# Tuning a nanobody against a Brenneria type III secretion protein

The target was a type III secretion protein from Brenneria.

Target sequence: MNEESAIFMTQEAFLAAMNDVPTGCWQPQAGVSLLFQRQAQGPVLQLLLASGRRYPGMLHQLLQRRFLEAETLADCCLSINGQRDVVLCCPLPATDEEKQLALTRLWRLSGLSPL

Starting nanobody, numbered sequentially rather than by an antibody scheme: EVQLVESGGRLVRTGGSLRLSCAASGFTSGIFIMGWFRQAPGKEREVVAAIWIGDGDTWHADFVKGRFTISRDNAKNTVYLQMNSLKPEDTAVYYCAAFGFREDLILKMYWGQGTQVTVSS

Predicted complex (target, then binder):
């Protein structure tokens, strides 16, 4: 299993690397991972909540937040992967300012305490 | 094909009442949330009310609490917005919205075409 390109230790390093490498990962907390990568449809930013972080009502809250904040979160989507992680995803924007905003929006959707 | 069909928007006088409806079709994997947004000229679209289709939990924006009520007819896959004590500030295009799955497990927001509500002074 020979896939991980880089693991970053800070938000600044993670965001900066998006200009230099095709994939990267940052794990700010146990069970919370941020990932950028190129996909067939273009580059994406993802936030993964490991299955161990799920709690009763979590998906209800995520879905409600996405619905109520539709204008702000319009590009964000949710899914469950094969490991039963909750995956929040959005397209990766072109500028550094927009990249930071995209990360902030995914973090807001997750419901985690602000960084 | 997913469709949301709104009806009921019209001109009413201040203090009047109006009921909007939205019928949903084409959702094969189910709808989780339906609701209403509105957009007044020159303003951003804002959420008005929402209802969870499964358990009937409702949410209403503070600016409409006590005046507007969202409800659902489970048999018809239809949601309603009862609007009472209407004010000129309620003038807007009202959009039905639904949040649900298609068969590919992709969660998506669906929008109706909108229905105009105009409240005259």
């Amino acid at each position: 299993m020979n896939e991980e390109s880089a693991i970053f230790m800070t938000q600044e390093a993670f965001l900066a690397a998006m200009n230099d490498v095709p994939t990267g990962c940052w794990q700010p907390q146990a069970g919370v991972s941020l990932l950028f990568q190129r996909q067939a449809q273009g580059p994406v930013l993802q936030l993964l909540l490991a299955s161990g972080r799920r709690y009763p009502g979590m998906l209800h809250q995520l879905l409600q937040r996405r619905f109520l904040e539709a204008e702000t979160l319009a590009d964000c989507c949710l899914s469950i992967n094969g490991q039963r992680d909750v995956v929040l995803c959005c397209p990766l924007p072109a500028t550094d300012e927009e990249k930071q905003l995209a990360l902030t929006r995914l973090w807001r959707l997750s419901g985690l305490s602000p960084l | 094909e997913v469709q949301l069909v709104e009806s009921g928007g019209r001109l009413v006088r201040t203090g009047g009442s109006l009921r909007l409806s939205c019928a949903a079709s084409g959702f094969t994997s189910g709808i989780f949330i339906m609701g209403w947004f509105r957009q007044a000229p020159g303003k951003e679209r804002e959420v008005v009310a929402a209802i969870w289709i499964g358990d009937g939990d409702t949410w209403h924006a503070d600016f409409v609490k006590g005046r507007f009520t969202i409800s659902r007819d489970n048999a018809k896959n239809t949601v309603y917005l009862q609007m009472n004590s209407l004010k000129p500030e309620d003038t807007a295009v009202y959009y039905c919205a639904a949040f649900g799955f298609r068969e590919d497990l992709i969660l998506k927001m669906y929008w109706g075409q909108g229905t105009q509500v105009t409240v005259s002074s």

All structures were modelled and all binding effects predicted from them, not measured.

## 1. Positions 32 and 97

The first variant changed the nanobody's phenylalanine 32 to aspartate and alanine 97 to arginine, and computed binding went down. Phe32 in CDR1 had rested against target Leu63, and Ala97 in CDR3 against target Phe67. The variant could not be placed reliably on the target. A long, charged arginine probably fitted poorly where a methyl group had met an aromatic ring, but neither mutation was tested alone.

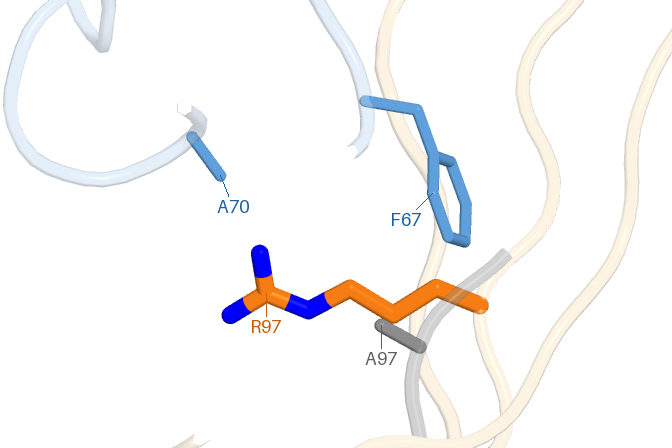
Alanine 97 to arginine near target Phe67 and Ala70, with the old side chain gray, the new one orange and target residues blue. Only one of the repeated predictions is pictured each time, with dashes for its possible hydrogen bonds; the text follows the consensus of the predictions, so the two can differ.

## 2. Positions 33 and 55

Isoleucine 33 to valine with aspartate 55 to glycine was strongly disfavored by the calculation. Ile33 in CDR1 had bridged target Leu63 and Phe67, while Asp55 in CDR2 only grazed target His60. No dependable binding geometry emerged. Valine may have left a hydrophobic gap, or glycine may have loosened CDR2.

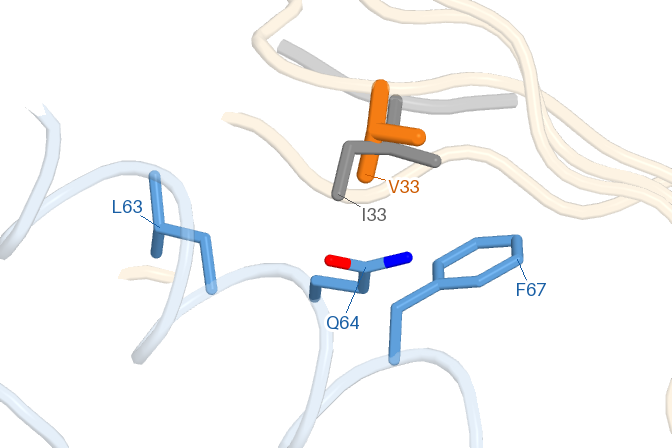
Isoleucine 33 to valine beside target Leu63, Gln64 and Phe67.

## 3. Positions 99 and 107

Mutating phenylalanine 99 to tryptophan and leucine 107 to methionine sent computed binding sharply down. Both CDR3 residues had touched target Leu63, and Phe99 also met target Arg66 and Phe67. The new complex was too uncertain to interpret, though the larger indole may have crowded this helical surface.

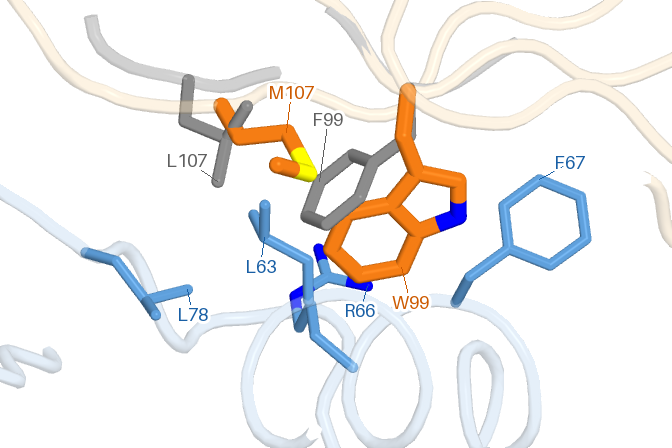
Phenylalanine 99 to tryptophan and leucine 107 to methionine, overlaid on the earlier pose near target Leu63, Arg66, Phe67 and Leu78.

## 4. Position 59

The calculation disfavored tryptophan 59 to methionine. Trp59 in CDR2 had covered target Leu68, and without it the nanobody found no convincing placement. Methionine is also hydrophobic, so the loss suggested that a thin, flexible chain was a poor substitute here.

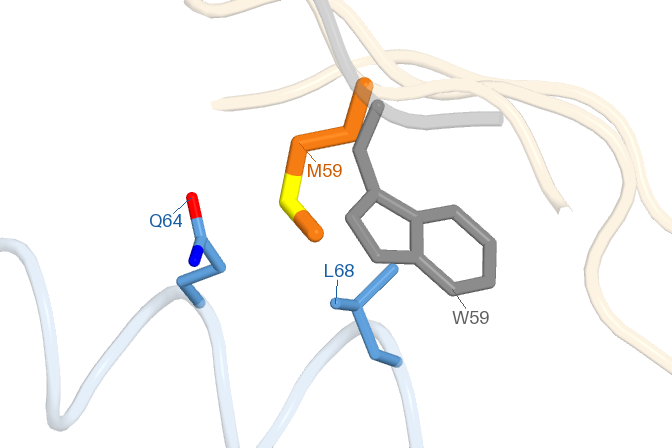
Tryptophan 59 to methionine near target Gln64 and Leu68.

## 5. Positions 33 and 99

When isoleucine 33 to valine was paired with phenylalanine 99 to tyrosine, computed binding fell steeply. Both original residues had leaned on target Leu63 and Phe67, and the variant gave no trustworthy complex. Burying tyrosine's hydroxyl could have been costly. Valine had now appeared in two large losses, which made it suspect without isolating it.

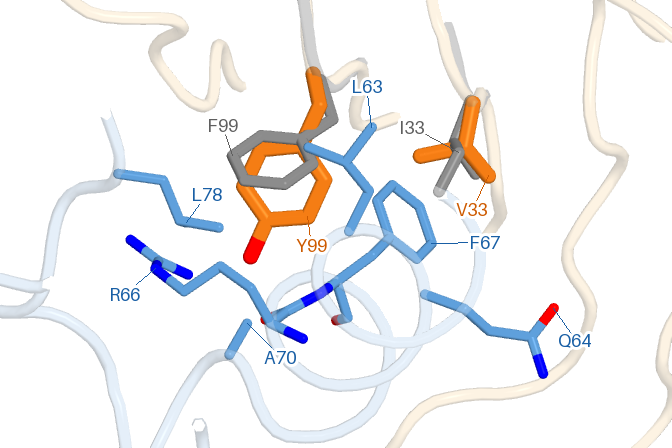
Phenylalanine 99 to tyrosine and isoleucine 33 to valine, overlaid on the earlier pose around target Leu63, Arg66 and Phe67.

## 6. Position 99

Phenylalanine 99 to leucine was favored by the calculation and replaced the starting nanobody as the best design so far. Leu99 kept the contacts with target Leu63, Arg66 and Phe67. Elsewhere in CDR3, Ile106 reached target Cys77, Met109 reached target Ala70, and Leu107 formed a hydrogen bond between its backbone and that of target Leu78. The smaller side chain plausibly let the loop settle against the target's strand while still covering the helix.

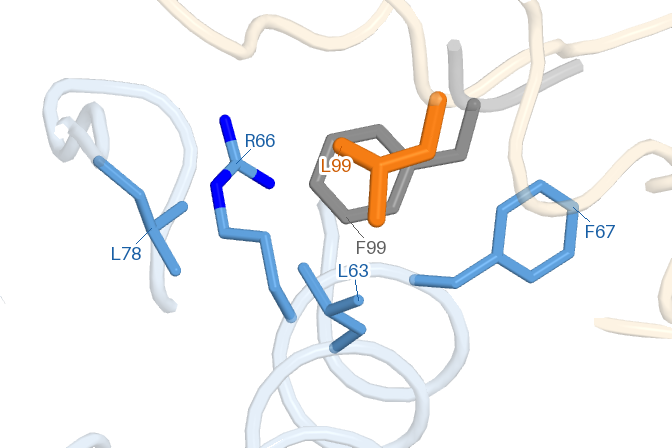
Phenylalanine 99 to leucine among target Leu63, Arg66, Phe67 and Leu78.

## 7. Positions 52 and 55

Tryptophan 52 to phenylalanine with aspartate 55 to serine left computed binding about level, and neither was kept. Phe52 lost tryptophan's hydrogen bonds to target His60 and Gln64 but lay against both, as well as Leu63. Ser55 made no lasting contact. A new hydrogen bond from nanobody Asp57 to target His60 may have offset the losses.

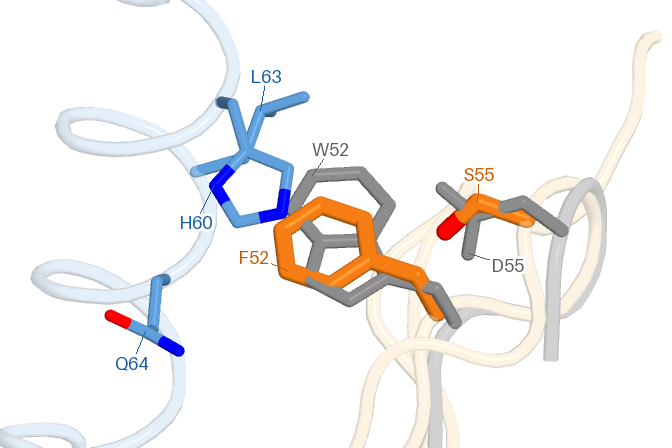
Tryptophan 52 to phenylalanine and aspartate 55 to serine near target His60, Leu63 and Gln64.

## 8. Positions 59 and 106

Changing tryptophan 59 to isoleucine and isoleucine 106 to leucine made little difference to the calculation, so the pair was dropped. Ile59 retained target Leu68 and added Gln64, and Leu106 stayed on target Cys77. Nanobody Trp52 gained packing against Gln64, while Met109 lost target Ala70. A branched hydrophobic residue could apparently stand in for the ring at 59, at least in this combination.

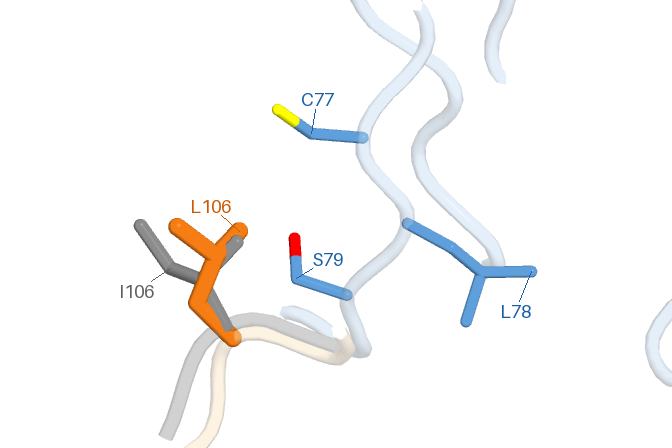
Isoleucine 106 to leucine beside target Cys77, Leu78 and Ser79.

## 9. Positions 30 and 107

With glycine 30 to asparagine and leucine 107 to alanine, computed binding went up, and both were carried forward. Position 30 had no stable target contact before or after. Ala107 gave up target Leu63 but kept its packing and backbone hydrogen bond with target Leu78.

Nanobody Phe101 now met both leucines, and Trp52 settled against target Gln64, although Ile106 left target Cys77. Trimming residue 107 may have made room for the Phe101 ring, but an effect of Asn30 could not be excluded.

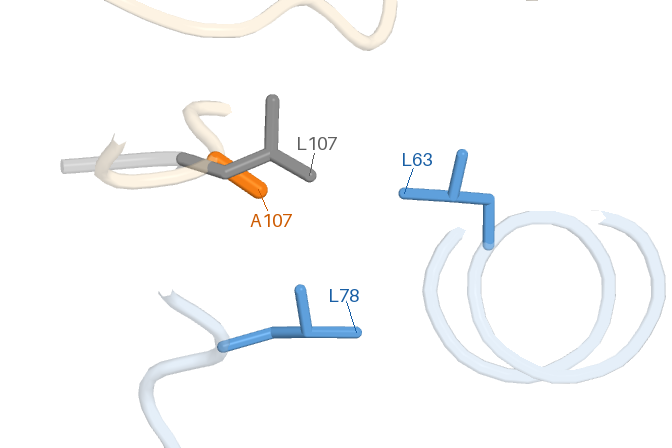
Leucine 107 to alanine near target Leu63 and Leu78.

## 10. Position 55

Aspartate 55 to glutamate was neutral in the calculation and was not adopted. Both acids merely brushed target His60, so the extra reach seemed to offer nothing.

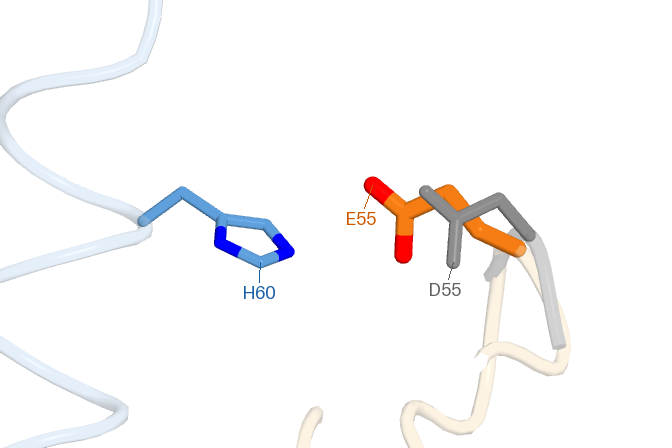
Aspartate 55 to glutamate beside target His60.

## 11. Positions 52 and 106

Tryptophan 52 to tyrosine together with isoleucine 106 to tryptophan lowered computed binding. Tyr52 touched only target His60, losing the hydrogen bonds and the contacts with Leu63 and Gln64. Where Ile106 had met target Ser79, Trp106 also spread over Cys77, Leu78 and Cys89.

Nanobody Leu105 traded its packing and backbone pairing with target Ile80 for a hydrogen bond to Ser79, and Met109 lost target Ala70. Either mutation could have caused the decline, which came despite the wider footprint at 106.

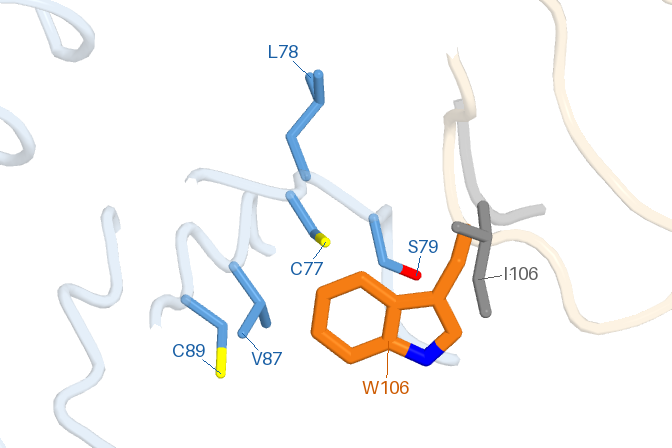
Isoleucine 106 to tryptophan among target Cys77, Leu78, Ser79, Val87 and Cys89.

## 12. Position 52

After tryptophan 52 to histidine, computed binding held steady, and tryptophan stayed. His52 preserved the hydrogen bonds to target His60 and Gln64 but lay against His60 alone. Nanobody Asp55 and Asp57 engaged His60, and Ile33 reached Gln64. These neighbors may have compensated for the smaller ring.

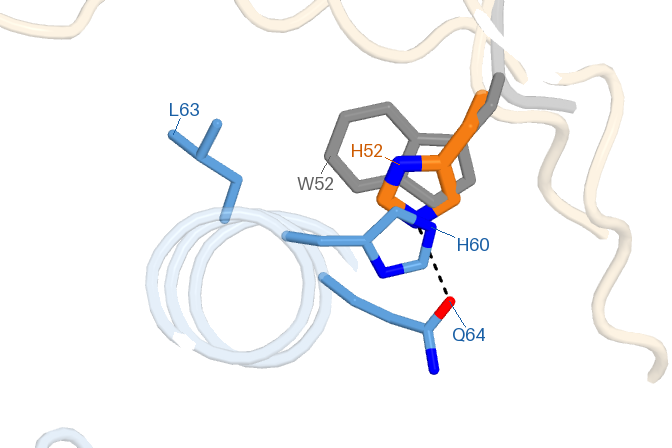
Tryptophan 52 to histidine near target His60, Leu63 and Gln64.

## 13. Positions 106 and 107

Isoleucine 106 to proline plus alanine 107 to valine was neither favored nor disfavored, and was set aside. Pro106 only skimmed the target strand, while Val107 kept alanine's interactions with target Leu78. Nanobody Leu105 let go of target Ile80, and Trp52 lost its packing against Gln64. A new salt bridge from nanobody Glu103 to target Arg84 possibly balanced this.

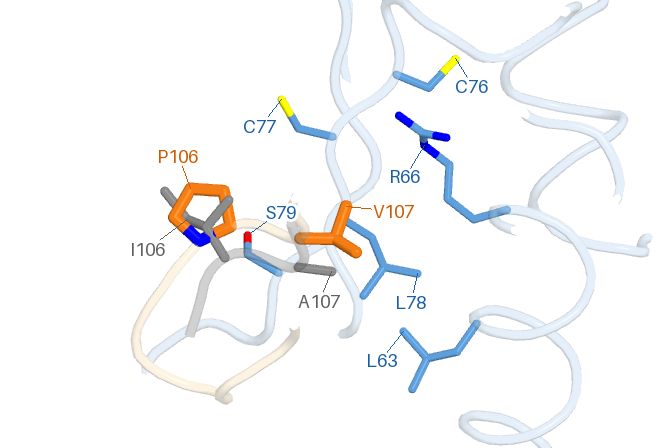
Alanine 107 to valine and isoleucine 106 to proline along target Cys77, Leu78 and Ser79.

## 14. Positions 32 and 102

Phenylalanine 32 to glutamate with arginine 102 to threonine raised computed binding, giving a new best design so far. Glu32 touched target Leu63 as phenylalanine had, and neither residue at 102 held a target contact. The contacts did not explain the gain. Both mutations made the nanobody more negative, but their effects were not separated.

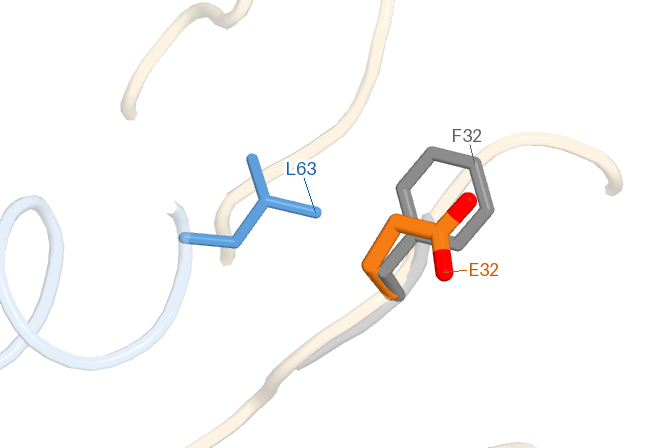
Phenylalanine 32 to glutamate beside target Leu63.

## 15. Position 101

Mutating phenylalanine 101 to leucine left computed binding essentially unchanged, and Phe101 was retained. The ring had spanned target Leu59, Leu63, Leu78 and Ile80, whereas leucine held none of them. Nanobody Glu32 also lost Leu63, and Ile33 gained target Gln64. The contacts did not explain why losing so much packing cost so little.

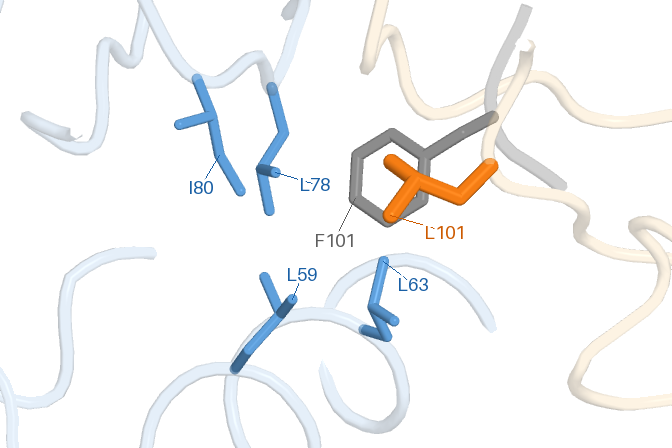
Phenylalanine 101 to leucine near target Leu59, Leu63, Leu78 and Ile80.

## 16. Positions 55 and 101

Aspartate 55 to serine with phenylalanine 101 to histidine was disfavored by the calculation. Neither new residue engaged the target consistently. Nanobody Glu32 lost target Leu63 and Leu105 lost target Ile80, although Ile106 gained a backbone hydrogen bond to target Leu78. Since Ser55 had been tolerated in variant 7, the likelier cause was a polar histidine beside a hydrophobic patch, perhaps shifting the loop.

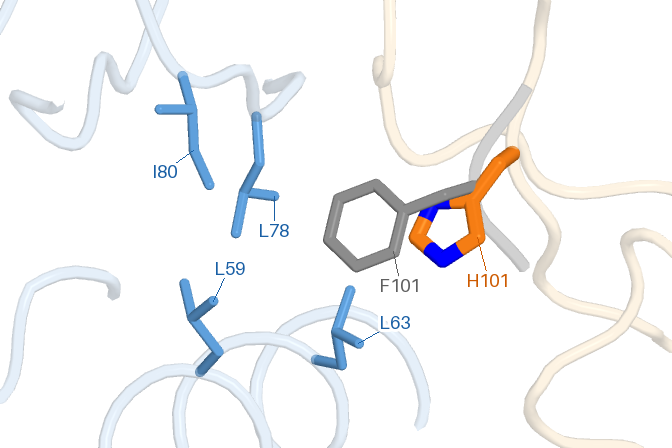
Phenylalanine 101 to histidine near target Leu59, Leu63, Leu78 and Ile80.

## 17. Positions 35 and 109

Glycine 35 to phenylalanine and methionine 109 to histidine together drove computed binding far down. Gly35 had lain just within reach of target Phe67, and Met109 had covered Phe67 and Ala70. No reliable arrangement was found for the variant. A ring at 35 may have taken the space Phe67 needed, and histidine may have made its surroundings too polar.

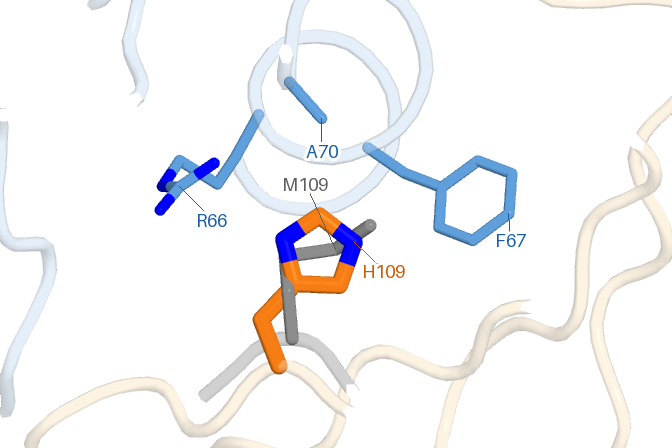
Methionine 109 to histidine, overlaid on the earlier pose near target Arg66, Phe67 and Ala70.

## 18. Positions 33 and 101

Isoleucine 33 to tryptophan with phenylalanine 101 to methionine came out about even in the calculation and was not kept. Trp33 held target Leu63 and Phe67 and added His60 and Gln64. Met101 retained only Leu63, and nanobody Trp52 lost its hydrogen bond to Gln64. Position 33 evidently had room for more bulk, though gains and losses may have cancelled.

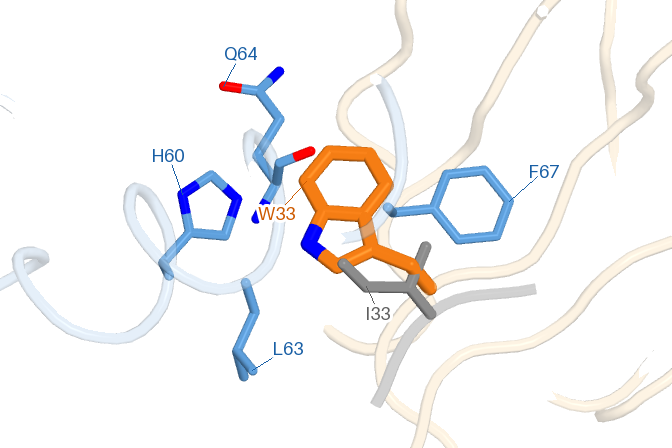
Isoleucine 33 to tryptophan among target His60, Leu63, Gln64 and Phe67.

## 19. Position 32

Glutamate 32 to alanine had no clear effect on computed binding, so Glu32 remained. Alanine scarcely reached target Leu63, against which glutamate had rested. This suggested that neither that contact nor the negative charge at 32 was essential.

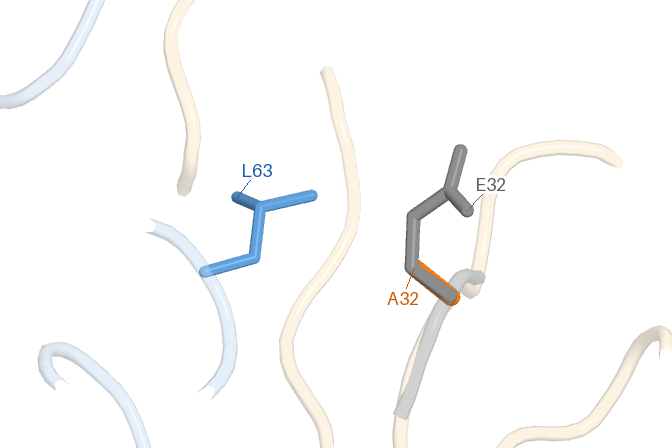
Glutamate 32 to alanine beside target Leu63.

## The best design and what the target wants

Variant 14 was the best overall, with computed binding far above the start and a moderately confident modelled interface. It carried glycine 30 to asparagine, phenylalanine 32 to glutamate, phenylalanine 99 to leucine, arginine 102 to threonine and leucine 107 to alanine.

Final sequence: EVQLVESGGRLVRTGGSLRLSCAASGFTSNIEIMGWFRQAPGKEREVVAAIWIGDGDTWHADFVKGRFTISRDNAKNTVYLQMNSLKPEDTAVYYCAALGFTEDLIAKMYWGQGTQVTVSS

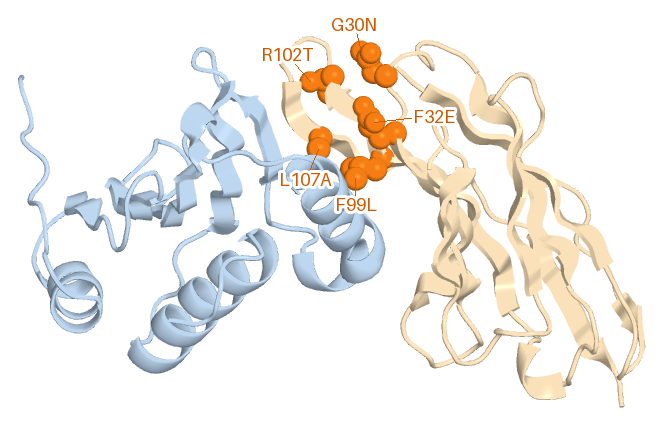
The whole final complex, with the target pale blue, the nanobody pale orange and side chains that differ from the start as orange spheres.

The predictions favored hydrophobic cover for the target's helical Leu63 and Phe67. Nanobody Ile33 and Leu99 touched both, and Phe37, Ala50, Ala97 and Met109 surrounded Phe67. The clearest preference was for leucine over an aromatic ring at 99. Nearby, nanobody Val47 and Trp59 covered target Leu68, Trp111 met Ala70, and Arg45 formed a salt bridge with Glu71. Nanobody Trp52 hydrogen-bonded to target His60 and Gln64, and histidine served about equally well.

Along the target's strand, the favored design paired the backbones of nanobody Leu105 and Ala107 with Ile80 and Leu78, using a small side chain at 107 and a hydrophobic one at 101. Positions 32, 55 and 106 each accepted some variety.

The predictions argued against methionine at 59. They also cautioned against bulk or charge at 35 and 97, valine at 33, tyrosine or tryptophan at 99, histidine at 101 or 109, and Tyr52 combined with Trp106, although all of these were tested only in paired mutations.